# A nanobody against ribosomal protein L17

The target is 50S ribosomal protein L17 from Candidatus Nasuia deltocephalinicola.

Target sequence: MRHYFKFRSFGSSNSYRKSLFINLCNCLIKYEFLNIGLLKAKELKIFLEPIITISKNYSNFNFKFLYKKIKNIDTIFKLFKIIGPRYVFKNGGYLKIYKNGFRKGDNSSTCIISFV

Starting nanobody, numbered sequentially along the chain: QVQLQESGGGLEQPGGSLRLSCATSGVLSNLIFVGWYRQAPGKQRELVATFDSDGSKLYADFVEGRFTISRDNAKNTVYLQMNGLRPEDTAVYYCHAFLRERRSGLYDDYWGQGTQVTVSS

The predicted pose of the binder on its target:
């Protein structure tokens, strides 16, 4: 059963993986913190830092750029309304990763990513 | 500041049609976004359709070509023509605008009071 059942849905497609990643982006912007794996947190930070910089100033070009990357219009509204203005005088470093300090089995390397 | 007033909600049969109207107190061209959201009981508010700042129309995937957003700039009014109504379209429909406040220079959302759409099952 495990072999047969798992084989039909074993592994992730590129579309599925991108969908999960964009969902994490939306959650991070909505809740402003996440508890996730360290590698994923680093990926989120690299992806979102330029997006936050762009969100400092609304323009139709900037909206369409963000829409291509995020697709969720409510996330983009929060970026322009709240997140961008919050960091208008800061150049980068909007997100910080805090390691959970786990030494037990250390393979998880979990962390907190949050807005500064 | 903008004020939004919805009208046109009501009770319909599956497959039926309704036309929602949203009167705005401001000039439509001064709004960055203007359009429609909905909220069903126990669910989060979700986008239905909106105009963006260049007049492009954006629709949620669940609309599936059944709804059409339009506007009359002379009347400062936005419309949502709803065809092929389904029971899952039952919700309060809200007019929404996104704009830059002239005074503060900050961006904000504005919402109407909502109009109930009910599609019998």
């Amino acid at each position: 059963m495990r072999h047969y059942f798992k084989f039909r849905s074993f592994g992730s497609s590129n579309s599925y993986r991108k969908s999960l990643f964009i969902n994490l982006c939306n959650c991070l912007i909505k809740y402003e913190f996440l508890n996730i794996g360290l590698l994923k947190a680093k990926e989120l930070k690299i992806f979102l830092e330029p997006i936050i910089t762009i969100s400092k100033n609304y323009s139709n070009f900037n909206f369409k750029f963000l829409y291509k990357k995020i697709k969720n219009i409510d996330t983009i509204f929060k970026l322009f309304k709240i997140i961008g203005p919050r960091y208008v005088f800061k150049n980068g470093g909007y997100l910080k990763i805090y390691k959970n300090g786990f030494r037990k089995g250390d393979n998880s390397s979990t962390c907190i990513i949050s807005f500064v | 500041q903008v004020q939004l007033q919805e009208s046109g909600g009501g009770l319909e049969q599956p497959g039926g049609s309704l036309r929602l109207s949203c009167a705005t107190s401001g000039v439509l061209s001064n709004l960055i976004f203007v359009g429609w959201y909905r909220q069903a009981p126990g669910k989060q508010r979700e986008l239905v359709a909106t105009f963006d700042s260049d007049g492009s129309k954006l629709y949620a995937d669940f609309v599936e070509g059944r709804f059409t957003i339009s506007r009359d700039n002379a009347k400062n009014t936005v419309y949502l023509q709803m065809n092929g109504l389904r029971p899952e379209d039952t919700a309060v429909y809200y007019c929404h605008a996104f704009l830059r406040e002239r005074r503060s220079g900050l961006y904000d959302d504005y919402w109407g009071q909502g109009t109930q759409v009910t599609v019998s099952s």

All structures and effects on binding described here come from computation, not from laboratory measurement.

1. Predicted consequence of L58Y with D109W: greatly weakened binding. In the starting design, the first baseline, the binder's L58 in CDR2 rests against target F63, and its D109 in CDR3 forms a salt bridge with target K81. The candidate adds bulk at both sites, removes the charge, and has no reliable pose. Either edit could be responsible, and neither is kept.

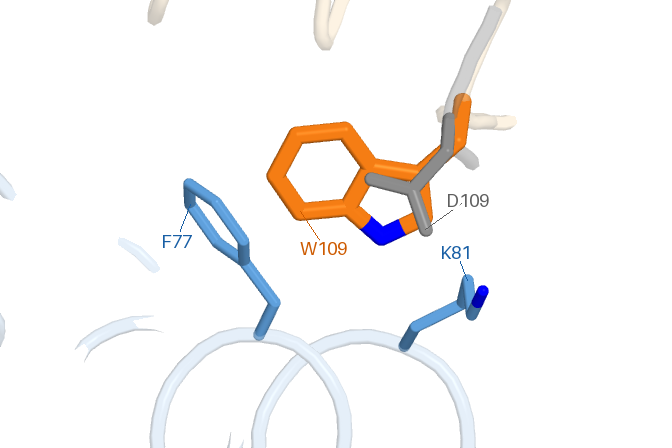
D109W beside target F77 and K81, with the old side chain gray, the new one orange and target residues blue. Throughout, dashed lines are the polar contacts of just the one model drawn; some don't hold up in repeat predictions, and the text doesn't count them.

2. Expected effect on affinity, F98Y with L106I: strongly detrimental. Both positions lie in CDR3, where F98 meets target F77 and L106 meets target P85. One edit adds a hydroxyl and the other moves a branch toward the backbone. The model cannot place this candidate with confidence, and the baseline stands.

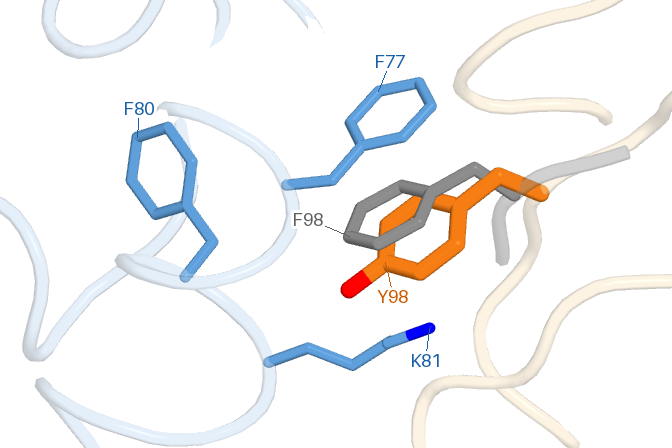
F98Y beside target F77, F80 and K81.

3. It would seem from the model that F98Y with D108E leaves affinity for the target far lower. The binder's D108, also in CDR3, only grazes target K81, and glutamate keeps its charge on a longer arm. No dependable pose emerges, and both edits are dropped. Suspicion falls on F98Y, shared with the previous candidate.

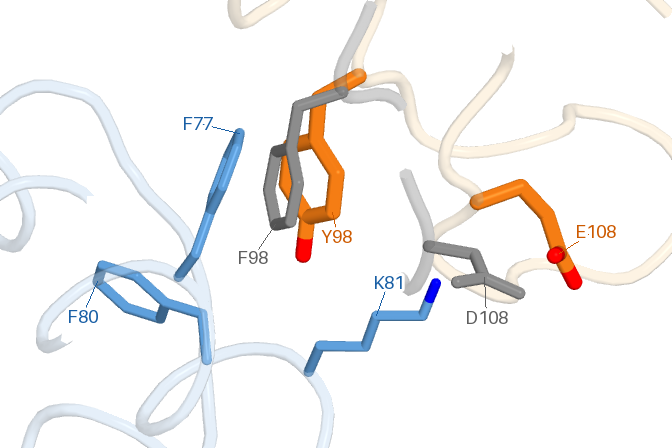
F98Y and D108E beside target F77, F80 and K81.

4. The F98Y variant is built from the baseline. Toward the target, it is predicted to be much the weaker binder. A single hydroxyl is enough to leave the pose unresolved, perhaps because burying it near target F77 costs hydration or space. This could account for the two preceding results, so L106I and D108E remain unjudged. F98 stays.

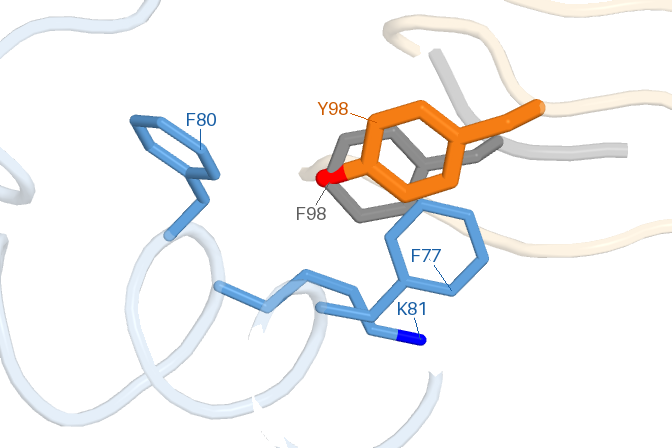
F98Y on its own, beside target F77, F80 and K81.

5. All told, the I32L variant is predicted to bind the target more strongly. This CDR1 position lies against target Y58 both before and after the edit, so the contacts do not explain the gain. Leucine branches farther from the backbone and may simply fit the ring better. This candidate becomes the baseline.

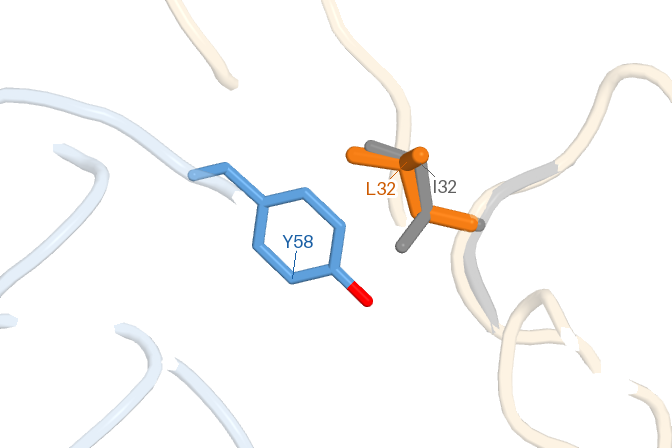
I32L beside target Y58.

6. Modelled consequence of L106P: sharply weakened binding. The binder's leucine covers target P85, whereas the proline candidate has no trustworthy pose. Proline has less reach and restricts the backbone, so it may both give up that contact and distort CDR3. L106 is retained.

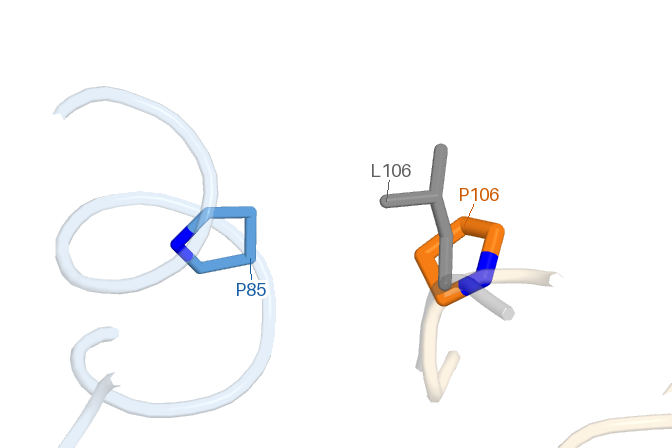
L106P beside target P85.

7. Effect on affinity, S56G: none expected. The binder's S56 in CDR2 hydrogen-bonds to target K64, while glycine makes no lasting contact. The salt bridge from binder D52 to the same lysine also disappears. These polar links appear to be worth little, possibly because water serves the lysine equally well. The baseline keeps S56.

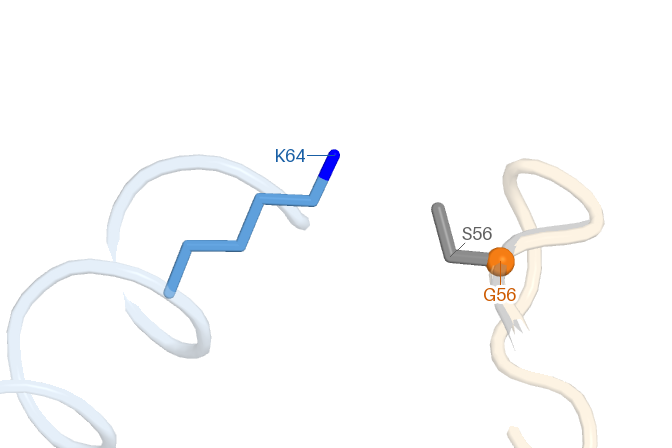
S56G beside target K64.

8. It would seem that Y107H leaves predicted affinity much lower. In the baseline, this CDR3 tyrosine lies against target Y58. With histidine the model finds no convincing arrangement, which suggests that a smaller, more polar ring is a poor substitute here. The edit is discarded.

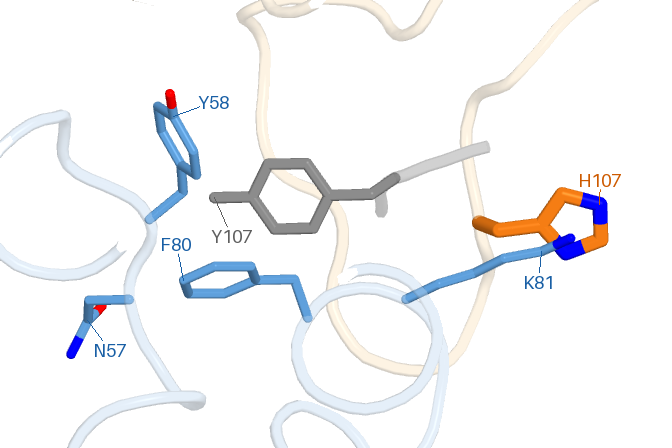
Y107H beside target N57, Y58, F80 and K81.

9. The variant with D52L and Y107F is built from the baseline. Toward the target, it is the stronger binder in the model. In CDR2, L52 trades the salt bridge with target K64 for packing against target F63 and K64, whose long hydrocarbon stem can suit a leucine. F107 keeps target Y58 and adds F80 and K81. Binder L58 also reaches target Y67, while binder S53 loses its hydrogen bond to target Y58. Broader nonpolar contact plausibly explains the gain, though neither edit can be credited alone. Both enter the baseline.

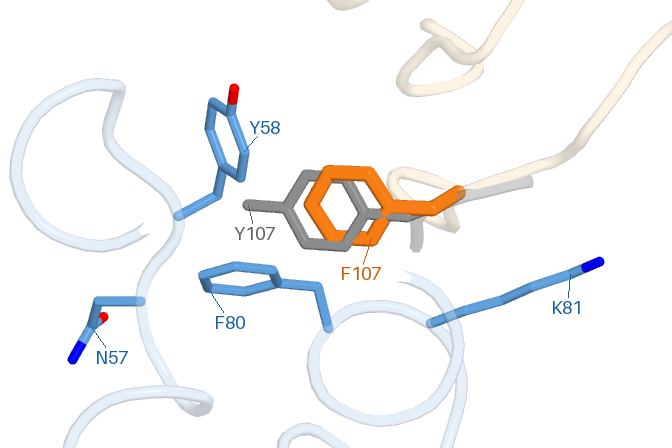
Y107F beside target N57, Y58, F80 and K81.

10. All told, the variant with D54S and F107L is expected to bind more weakly. The nanobody adopts a different pose. In CDR2, D54 had touched target N60 and paired with K64, whereas S54 hydrogen-bonds to target D74. L107 leaves target F80 and K81 for F63 and I73, and its backbone hydrogen-bonds to target Y58. The new contacts evidently do not repay the old, and neither edit is carried forward.

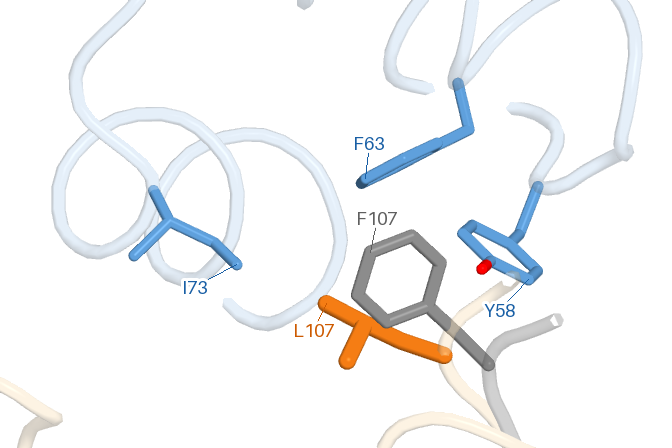
F107L beside target Y58, F63 and I73.

11. Predicted consequence of F98L: weakened binding. Leucine still touches target F77, but the binder's framework residue Y37 loses its hydrogen bond and packing with target D74, and binder D108 loses a salt bridge with target K81. Taken with F98Y, this suggests that the site prefers a flat, wholly nonpolar ring. The baseline is unchanged.

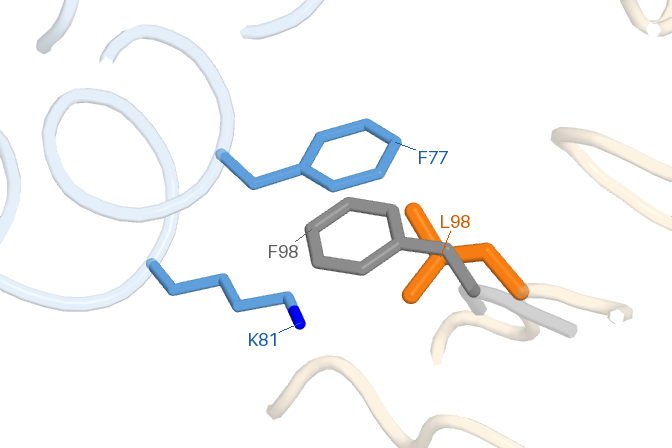
F98L beside target F77 and K81.

12. Computed effect on affinity, F107L with D108N: detrimental. Where the binder's F107 spans target Y58, F80 and K81, leucine reaches only F80. Neutral N108 cannot keep the salt bridge and merely brushes target K81, while binder Y37 shifts its packing from target D74 to I73. The lost ring, the lost charge or both may matter, and the candidate is set aside.

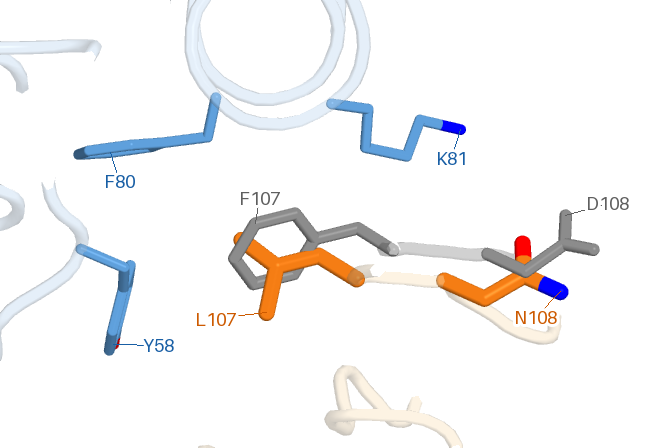
F107L and D108N beside target Y58, F80 and K81.

13. It would seem that F107T with D108Y leaves modelled affinity far lower. The same ring and charge are removed, this time for a small polar residue and a bulky aromatic one. No credible pose results, so a tyrosine next door does not appear to compensate for the ring at 107. The baseline holds.

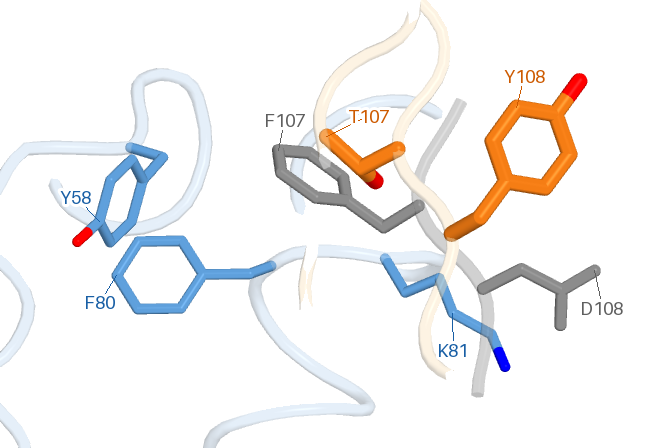
F107T and D108Y beside target Y58, F80 and K81.

14. The L58M variant is built from the baseline. Toward the target, it is predicted to be the weaker binder by a wide margin. Methionine keeps leucine's contacts with target F63 and Y67 and adds K64. Elsewhere, binder F33 loses target I73, binder Y37 moves from target D74 to I73, and binder D54 gains a hydrogen bond to target N60. These shifts do not readily explain so large a drop, although a compact leucine may seat better than a longer side chain. L58 stays.

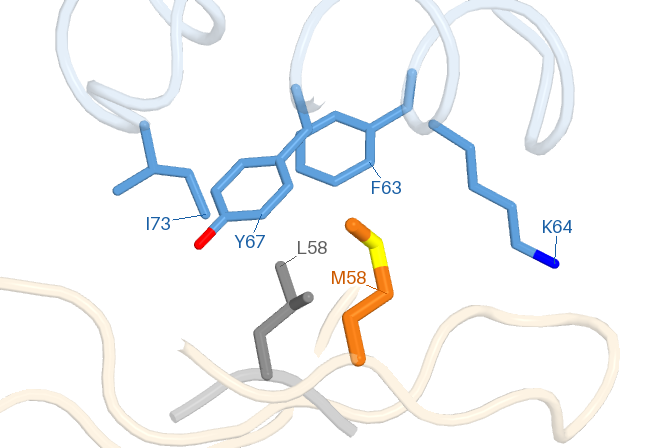
L58M beside target F63, K64, Y67 and I73.

15. All told, the F33L variant is computed to bind more strongly. In CDR1, phenylalanine touches target Y58, F63, I73 and F77, while leucine keeps only F63 and F77. Binder Y37 leaves target D74 to settle against I73 and F77, and framework Q44 gains a hydrogen bond to target N72. Binder D54 loses its salt bridge with target K64. The smaller side chain may let the framework sit better on the nonpolar surface. This candidate is the new baseline.

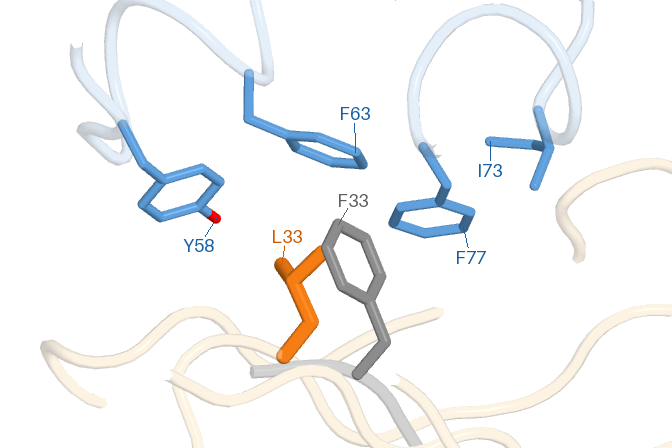
F33L beside target Y58, F63, I73 and F77.

16. Expected consequence of L52F: essentially preserved binding. Both side chains lie against target N60, F63 and K64. A hydrogen bond to target N60 passes from binder S53 to D54, and framework W111 picks up target I73. The site seems to accept a larger hydrophobic group without rewarding it, so L52 remains.

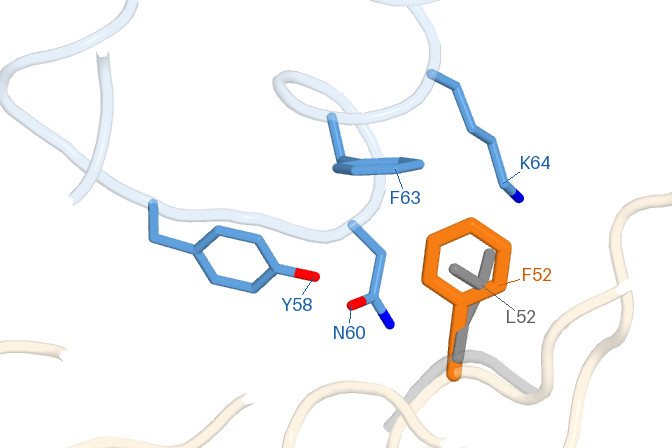
L52F beside target Y58, N60, F63 and K64.

17. Effect on affinity, D109L: little or none expected. Leucine gives up the salt bridge with target K81 but still packs against that lysine and adds target F77. The backbone of binder F107 also gains a hydrogen bond to target K81. The exchange looks even, implying that this charge is replaceable. The baseline keeps D109.

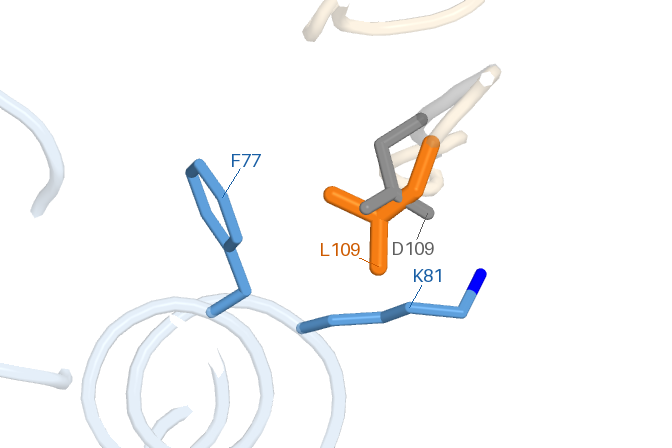
D109L beside target F77 and K81.

18. It would seem that F107Y with D109G leaves predicted affinity higher. The restored tyrosine keeps the ring's contacts with target Y58 and K81 and adds a hydrogen bond to the backbone of Y58. Glycine scarcely meets target K81, and binder D108 takes over the salt bridge. Binder L33 also gains target Y58, and binder F98 gains target F80. The hydroxyl may anchor CDR3 while glycine lets it settle, but their shares cannot be separated. Both edits are kept.

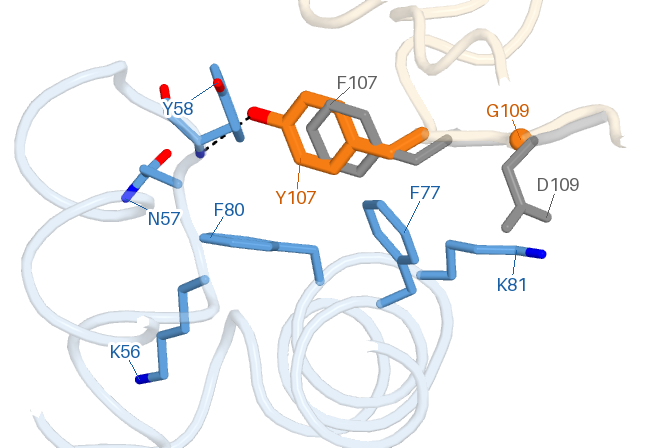
F107Y and D109G beside target K56, N57, Y58, F77, F80 and K81.

This last candidate is the best overall, with a confidently modelled interface and far stronger predicted binding than the starting design. It carries I32L, F33L, D52L and D109G, with position 107 back at its original tyrosine.

Final sequence: QVQLQESGGGLEQPGGSLRLSCATSGVLSNLLLVGWYRQAPGKQRELVATFLSDGSKLYADFVEGRFTISRDNAKNTVYLQMNGLRPEDTAVYYCHAFLRERRSGLYDGYWGQGTQVTVSS

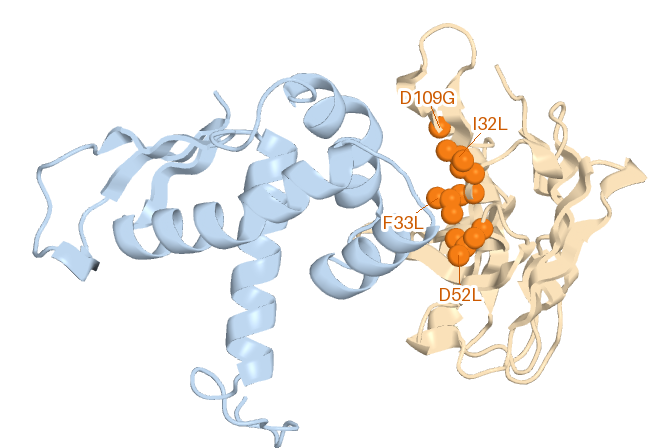
The final complex, with the target pale blue, the binder pale orange and side chains that differ from the start as orange spheres.

The predictions favor well-fitted nonpolar cover for the target's largely helical, aromatic surface. Phenylalanine is preferred at binder position 98, against target Y58, F77, F80 and K81. Position 107 does best with tyrosine or phenylalanine against target Y58 and K81. Leucine suits binder positions 32, 33, 52, 58 and 106, which together cover target Y58, F63, K64, F77 and P85. Framework residues Y37, L47 and W111 extend this cover to target I73, Y67 and F77.

Polar links in the final model join binder D108 to target K81, R45 to target D74, Q44 to target N72 and S53 to target N60. An acid at 108 seems worth keeping, although it is never changed alone, whereas the acids at 52 and 109 are dispensable.

The predictions argue against tyrosine or leucine at binder position 98, histidine at 107, proline at 106 and methionine at 58. Candidates without a ring at 107 also fare worse, though always with a second edit present. Extra contacts alone are no guide: L58M touches more of the target and lowers predicted affinity, while F33L touches less and raises it.